# Substitutions in a minibinder against a viral helix-turn-helix protein

The starting design is a 92-residue helical minibinder. Its target is a putative DNA-binding protein with a helix-turn-helix domain, from a viral metagenome.

Target sequence: MLMELLDRIKTAQEVHGWSDGEFAQQLGLSQSVLSRIKRGLRPLDNVRFLRAVAQAMPELRWHIAEYVIGGNGEHAEIRH

Starting binder sequence: SLLEVNPNATPEEALAAFLSGVDHVMELVKLYARRKFKKRKARRIVRAINRIVRRWERRGRRARRRGKNARYFQALLRGMVQDLRRLIRAAN

The two are predicted to dock like this:
């Protein structure tokens, strides 16, 4: 589930002890972009973002793979 | 969208982003297959994954030669993911 993966990412950040600035640095993102993703204002299902998360948080690799490959076969396209 | 690329990207830039996305998706689908299926079946599926990925990489290089835009490459990545999902579903 999309919200389940986002919740797991937030929990892993807490376990790693990373501030938002530190986490953004680990992902190669600006803090404002990360904040928008965490608030649901920007799509989570970007492959570049998910690759960065998988590299920074290897413990989430299965959940990411399940989300991308094992889900219902579609990823929501976020349009305004 | 699965592939985030500058809408004004040159075909060369869009191809590079696409190939990077392909590599990541390939890593994920192989991880999924190795966990979901027994060793011998997973090895067969990994070979099929490699064949699918190579086909889509060729399509990406052709799209670059034809000057296709970022949206075209986004559609290519979605198509590859759908092919890989179909492979996995058929293997269940």
């Amino acid at each position: 589930m999309l919200m389940e993966l986002l919740d797991r990412i937030k929990t892993a950040q807490e376990v790693h002890g990373w501030s938002d600035g530190e986490f953004a640095q680990q992902l190669g993102l600006s803090q404002s972009v990360l904040s928008r993703i965490k608030r649901g204002l920007r799509p989570l299902d970007n492959v570049r973002f998910l690759r960065a998360v998988a590299q920074a948080m290897p413990e989430l690799r299965w959940h990411i793979a399940e989300y991308v490959i094992g889900g219902n076969g579609e990823h929501a396209e976020i349009r305004h | 969208s699965l592939l985030e690329v500058n809408p004004n990207a040159t075909p060369e830039e869009a191809l590079a982003a696409f190939l990077s996305g392909v590599d990541h998706v390939m890593e994920l689908v192989k991880l999924y297959a190795r966990r979901k299926f027994k060793k011998r079946k997973a090895r067969r599926i990994v070979r099929a994954i490699n064949r699918i990925v190579r086909r889509w990489e060729r399509r990406g290089r052709r799209a670059r030669r034809r000057g296709k835009n970022a949206r075209y490459f986004q559609a290519l990545l979605r198509g590859m993911v759908q092919d890989l999902r179909r492979l996995i579903r058929a293997a269940n």

The binder lays its first helix across the target's helices, from V47 and R51 to W62 and I69. Its N-terminal loop runs beside target N46, and its third helix reaches target V68 and I69. Every structure here is predicted, and every binding outcome is computed from those structures rather than measured.

Each variant is compared with the parent sequence, meaning the best design up to that point. All substitutions are in the binder.

## S1N, E4D and R35Q

Q: Binder S1 grazes target D45 and N46, E4 forms a salt bridge with target R42 and a hydrogen bond with N46, and R35 rests on target W62. Imagine a variant with S1N, E4D and R35Q. How would its affinity compare?

A: Predicted affinity is roughly unchanged, so the parent sequence stays. D4 keeps the salt bridge but loses the hydrogen bond, while N1 and Q35 touch what their predecessors did. Elsewhere, binder S20 loses its hydrogen bonds to target R51, and E27 and L28 pack against that arginine. These small changes may cancel out.

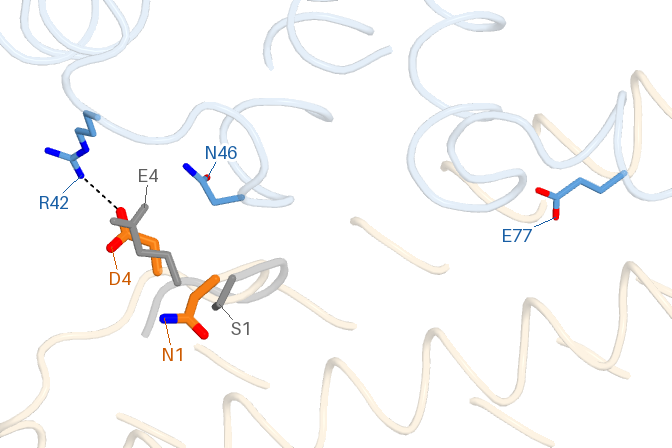
E4D and S1N near target R42, N46 and E77, with old side chains in gray, new ones in orange and target residues in blue. Throughout, dashed lines are the polar contacts of just the one model drawn; the description keeps to bonds found in a majority of the models.

## E4I

Q: E4I puts a branched hydrocarbon in place of the glutamate that bonds to target R42 and N46. How would you characterise the outcome?

A: Predicted binding is unchanged, and E4 stays. I4 still packs on target N46 but makes neither polar bond. Those bonds seem to be worth little, perhaps because water competes well for charged groups on a loop.

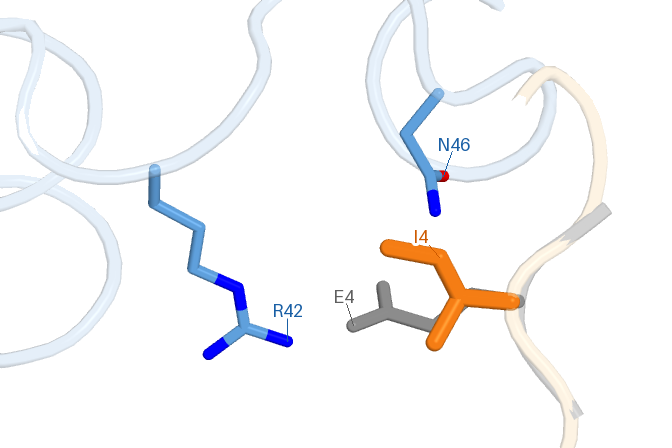
E4I beside target R42 and N46.

## S1A, E4D and A17D

Q: Binder S1 brushes target D45 and N46, E4 engages target R42 and N46, and A17, in the first helix, has no steady contact. Does a variant with S1A, E4D and A17D bind more tightly?

A: Yes, it is predicted to bind more tightly, and it becomes the parent sequence. The backbone of A1 and residue D4 both hydrogen-bond to target N46, while D4 and D17 each form a salt bridge with target R48. Pairing acids with that arginine is a plausible source of the gain, but no substitution can take the credit alone.

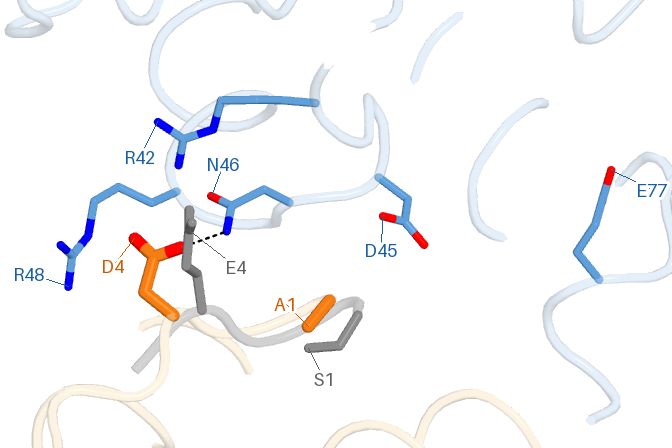
E4D and S1A among target R42, D45, N46 and R48.

## L28R

Q: Binder L28, in the first helix, packs against target I64, A65 and V68. Would L28R compromise the binder's hold?

A: Yes, severely, according to the prediction, and L28 is kept. The variant has no reliable bound structure. The likely problem is that these nonpolar target residues offer nothing to offset the cost of burying arginine's charge.

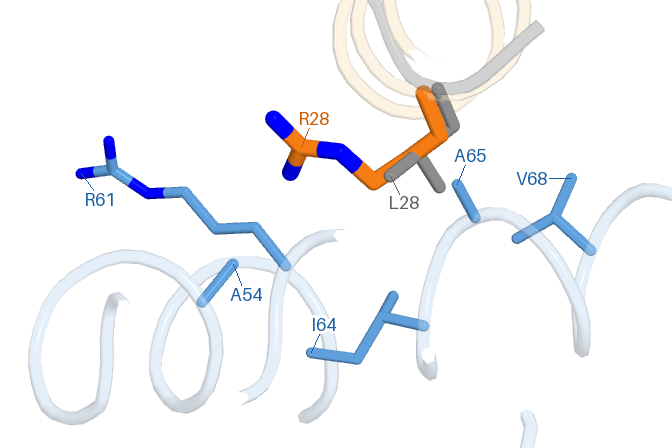
L28R with target R61, I64, A65 and V68.

## L28Y, V29Q and L31M

Q: Binder L28 sits on target I64, A65 and V68, V29 on target I69, and L31 on target R61. After L28Y, V29Q and L31M, does binding go down?

A: Yes, predicted binding falls sharply, and the variant is dropped. Its position on the target becomes uncertain. Tyrosine may crowd a space that suits leucine, and glutamine brings a polar amide to a greasy contact, but the three effects cannot be separated.

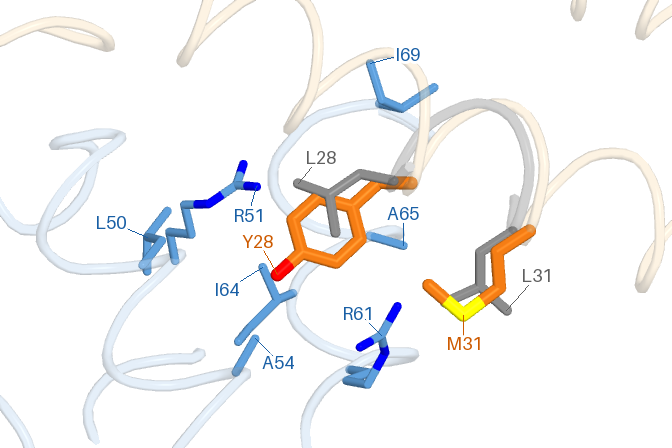
L28Y and L31M near target R61, I64, A65 and I69.

## L3F, K36Y and I88L

Q: Binder L3 just brushes target N46, K36 lies against target W62, and I88, in the third helix, packs on target I69. Where does a variant with L3F, K36Y and I88L stand?

A: It falls far behind the parent sequence in predicted binding and is set aside. No dependable complex emerges, so there are no contacts to explain the loss or to show which substitution causes it.

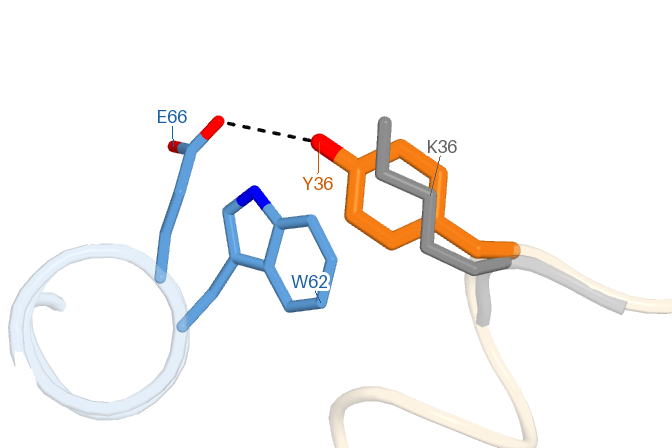
K36Y beside target W62 and E66.

## L31K

Q: Binder L31 packs against target R61. Imagine a variant that differs only by L31K. How would its affinity compare?

A: Predicted affinity is much lower, so L31 remains. The binder no longer settles into a clear pose. Leucine can lie along the hydrocarbon part of an arginine, whereas lysine probably brings two positive charges uncomfortably close.

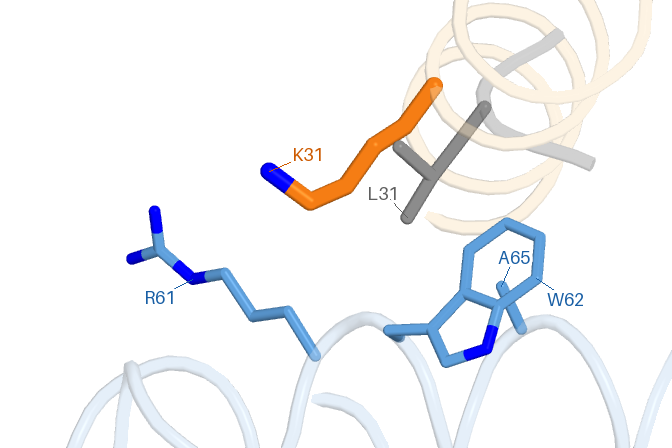
L31K near target R61, W62 and A65.

## Y32R

Q: Binder Y32 spreads over target W62, A65, E66, I69 and G70. What is the binding outcome of Y32R?

A: Predicted binding is badly impaired, and the tyrosine stays. The variant cannot be placed on the target with confidence. Arginine could in principle pair with target E66, but a flexible, charged chain seems a poor replacement for a broad ring on this largely nonpolar surface.

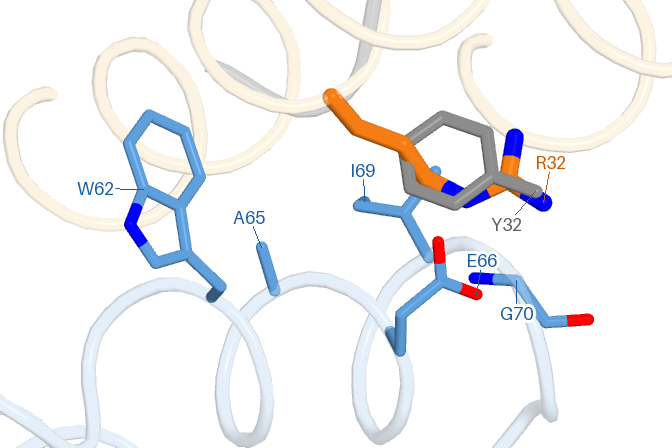
Y32R with target W62, A65, E66, I69 and G70.

## L28D, L31I and Y32N

Q: Binder L28, L31 and Y32 together cover the target helix from R61 to G70. Does a variant with L28D, L31I and Y32N bind more tightly?

A: No, it is predicted to bind far less tightly and is discarded. Its bound arrangement is unresolved. Short, polar side chains at 28 and 32 would leave the nonpolar surface poorly covered, which fits the earlier losses at both positions. The part played by L31I is unknown.

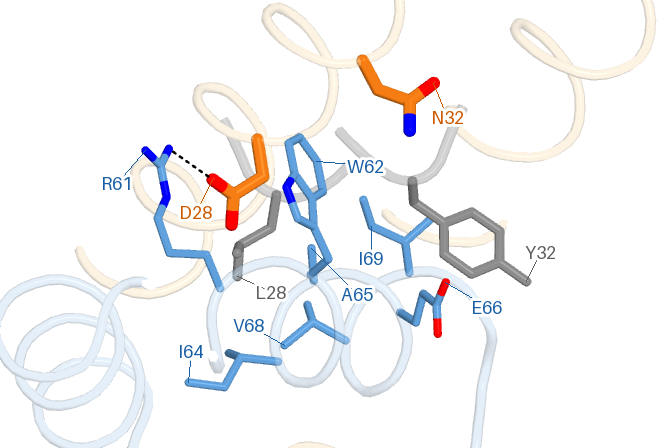
L28D and Y32N facing target W62, I64, A65, V68 and I69.

## H24F

Q: Binder H24, in the first helix, packs on target V47 and R51. Would H24F loosen the binder's hold?

A: Unlikely: the predicted hold becomes much tighter, and this variant is the new parent sequence. F24 keeps both packing partners and also reaches target L50. Phenylalanine's larger, wholly nonpolar ring probably suits the valine, the leucine and the arginine's hydrocarbon stem better than polar histidine does.

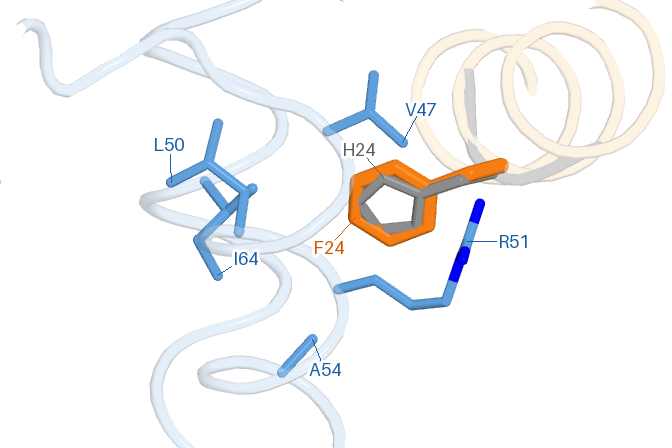
H24F among target V47, L50 and R51.

## F24R, R35E and R85E

Q: Binder F24 lies on target V47, L50 and R51, and R35 on target W62. Binder R85 hydrogen-bonds to the backbone of target V68 and packs on I69. After F24R, R35E and R85E, does binding drop?

A: Yes, it drops steeply in the prediction, and the parent sequence stands. No trustworthy pose remains. R24 would put a positive charge in a nonpolar patch beside target R51, and E85 cannot donate arginine's hydrogen bond. Either could matter, as could the charge reversal at 35.

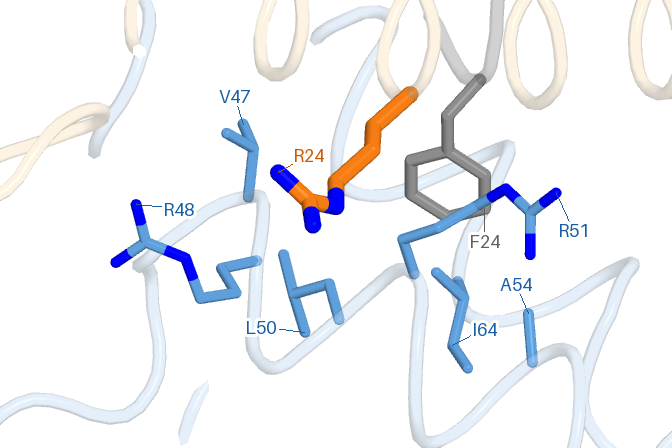
F24R near target V47, R48, L50 and R51.

## Q82R

Q: Binder Q82, in the third helix, has no lasting contact with the target. Where does Q82R stand relative to the parent sequence?

A: The two are level in predicted binding, so Q82 is retained. R82 does not engage the target either, which probably explains why the added charge makes so little difference.

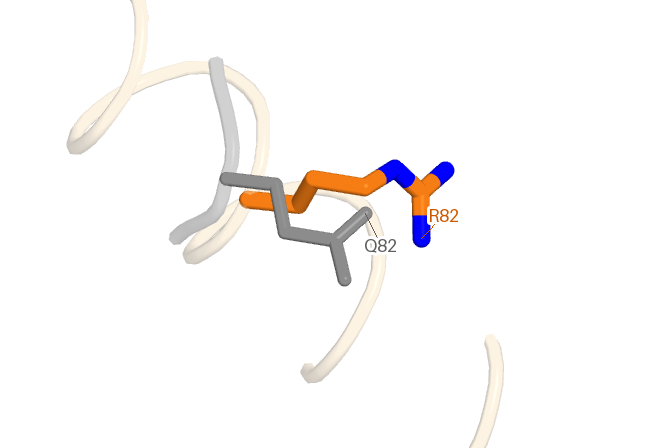
Q82R, with no target residue close enough to be drawn.

## F24L, K36R and L77E

Q: Binder F24 covers target V47, L50 and R51, K36 rests on target W62, and L77, in the third helix, skims target V47. How would affinity compare with F24L, K36R and L77E together?

A: Predicted affinity is far lower, and none of them is kept. L24 touches the same residues as phenylalanine, but R36 lets go of target W62, and E77 presses against target V47. Binder L2 loses its packing on target D45 and its backbone hydrogen bond with V47, while L3 gains contact with target N46. An acid beside the valine may unsettle the loop, though the smaller side chain at 24 and the lost tryptophan contact are also suspects.

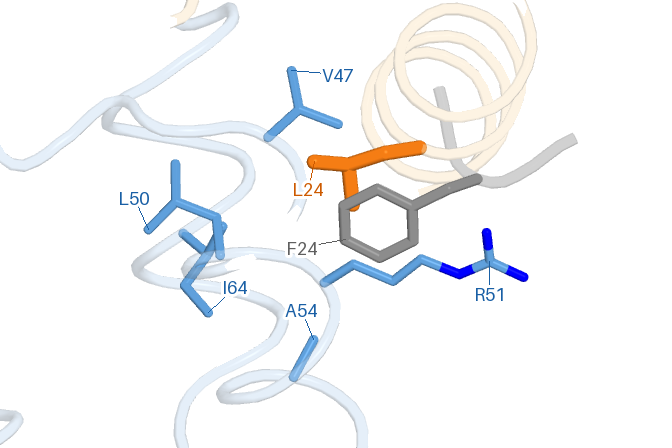
F24L with target V47, L50 and R51.

## D4E, Y32R and R35K

Q: Binder D4 hydrogen-bonds to target N46, Y32 covers target W62, A65, E66, I69 and G70, and R35 leans on W62. How would you characterise the outcome of D4E, Y32R and R35K?

A: Predicted binding is heavily impaired, so the parent sequence is unchanged. E4 adds a salt bridge with target R42, and K35 stays on target W62. R32 forms a salt bridge with target E66 and still touches W62 and I69, but loses A65 and G70. Y32R is the likeliest cause, given its effect alone on the previous parent sequence. The new charge pairs apparently cannot make up for the ring.

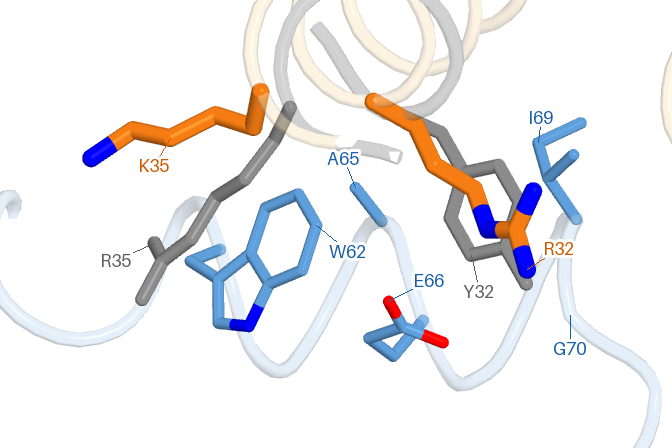
Y32R and R35K beside target W62, A65, E66, I69 and G70.

## A1S

Q: Binder A1 makes only glancing contact with target P43, D45 and N46. Does A1S, which restores the starting residue, bind more tightly?

A: No, it is predicted to bind about as tightly, and A1 stays. S1 merely brushes target D45 and N46. The tip of the chain seems too loosely engaged for a hydroxyl to matter.

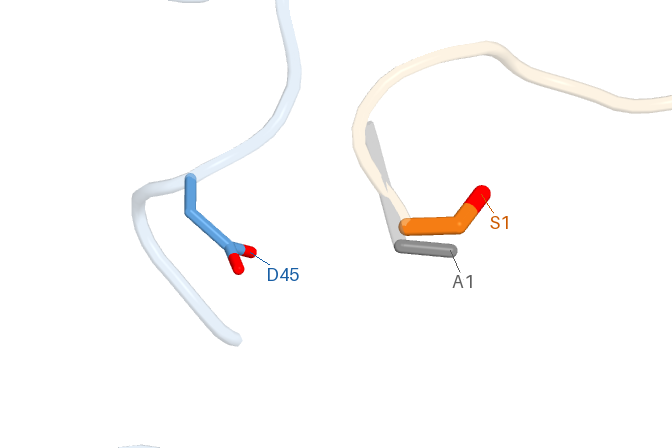
A1S near target D45.

## I88N

Q: Binder I88 packs against target I69. Would I88N compromise the hold?

A: Yes, the predicted hold is weaker, and I88 is kept. N88 still touches target I69, so the difference probably lies in the quality of the contact. A polar amide gives up favorable contact with water to sit against a hydrocarbon, while isoleucine benefits from being buried.

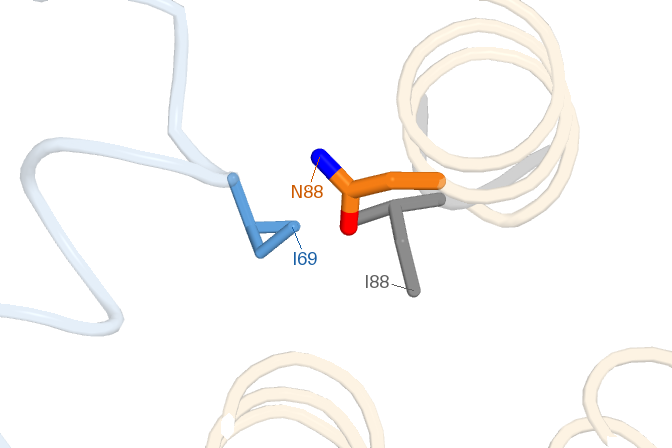
I88N against target I69.

## R35I

Q: Binder R35 lies against target W62. After R35I, does binding go down?

A: No, predicted binding stays level, and R35 remains. I35 also packs on target W62, although binder L31 loses its contact with that ring. Arginine's charge seems dispensable here, in keeping with the neutral variant that carried R35Q.

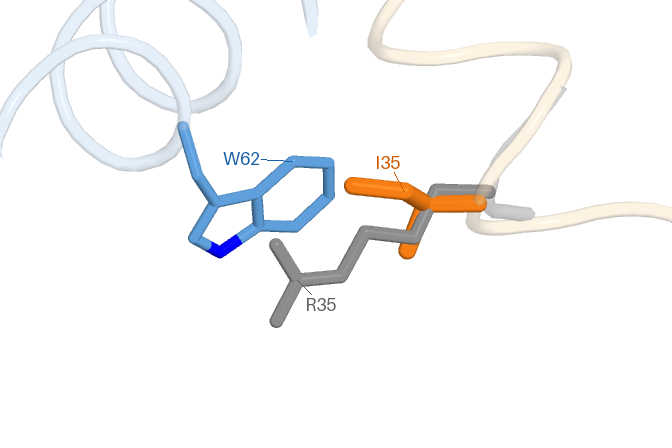
R35I beside target W62.

## R85F

Q: Binder R85 hydrogen-bonds to the backbone of target V68 and packs on target I69. Where does R85F stand relative to the parent sequence?

A: It is far behind in predicted binding, so the arginine stays. F85 still packs on target I69 but cannot make the hydrogen bond, and binder Y32 loses contact with target A65. This position appears to need a hydrogen-bond donor as well as packing, which would also fit the loss in the variant containing R85E.

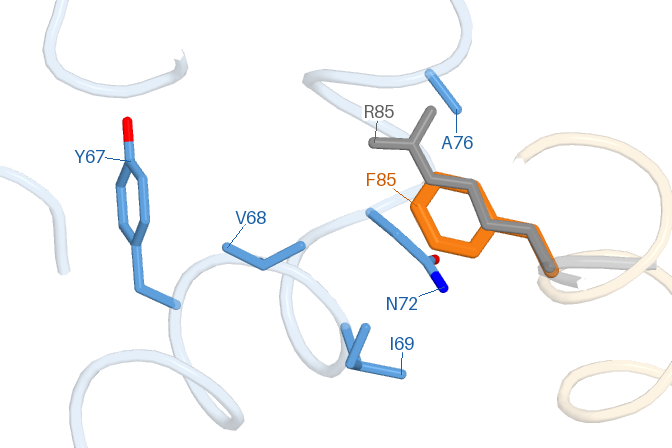
R85F among target Y67, V68, I69 and N72.

## L2F

Q: Binder L2 packs on target D45 and V47 and shares a backbone hydrogen bond with V47. Imagine a variant with only L2F. How would its affinity compare?

A: Predicted affinity is comparable, and L2 is retained. F2 gives up those contacts and only grazes target N46. The contacts do not explain the even result, unless this end of the loop contributes little.

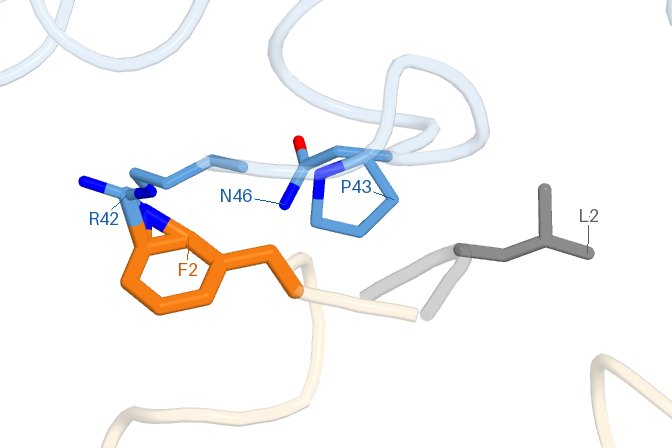
L2F near target R42, P43 and N46, with the old binder laid onto the new pose.

## The final design

The best design overall carries S1A, E4D, A17D and H24F. It has a confidently modelled interface and is predicted to bind far better than the starting design. The salt bridges to target R48 that appeared with the first three substitutions are not steady contacts in this final model.

Final binder sequence: ALLDVNPNATPEEALADFLSGVDFVMELVKLYARRKFKKRKARRIVRAINRIVRRWERRGRRARRRGKNARYFQALLRGMVQDLRRLIRAAN

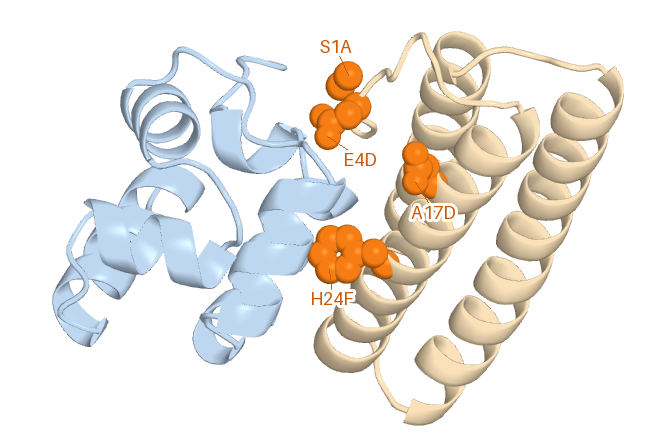
The whole final complex, with the target in pale blue, the binder in pale orange and side chains that differ from the start as orange spheres.

## What this target wants from a binder

The predictions favor nonpolar packing from the binder's first helix. That means phenylalanine at 24 against target V47, L50 and R51, leucine at 28 against target I64, A65 and V68, leucine at 31 along target R61 and W62, and tyrosine at 32 across the surface from target W62 to G70. From the third helix, they favor isoleucine at 88 against target I69 and arginine at 85 to bond with the backbone of target V68.

Binder positions 1, 2, 4, 35 and 82 each tolerate a single substitution with little predicted effect. Acids at 4 and 17 belong to a favored combination, though their separate value is unclear.

The predictions argue against a positive charge at binder position 28, 31 or 32, a polar amide at 88, and giving up the hydrogen-bond donor at 85. On this target, they favor covering the nonpolar patches with well-fitting side chains over trading that packing for a salt bridge.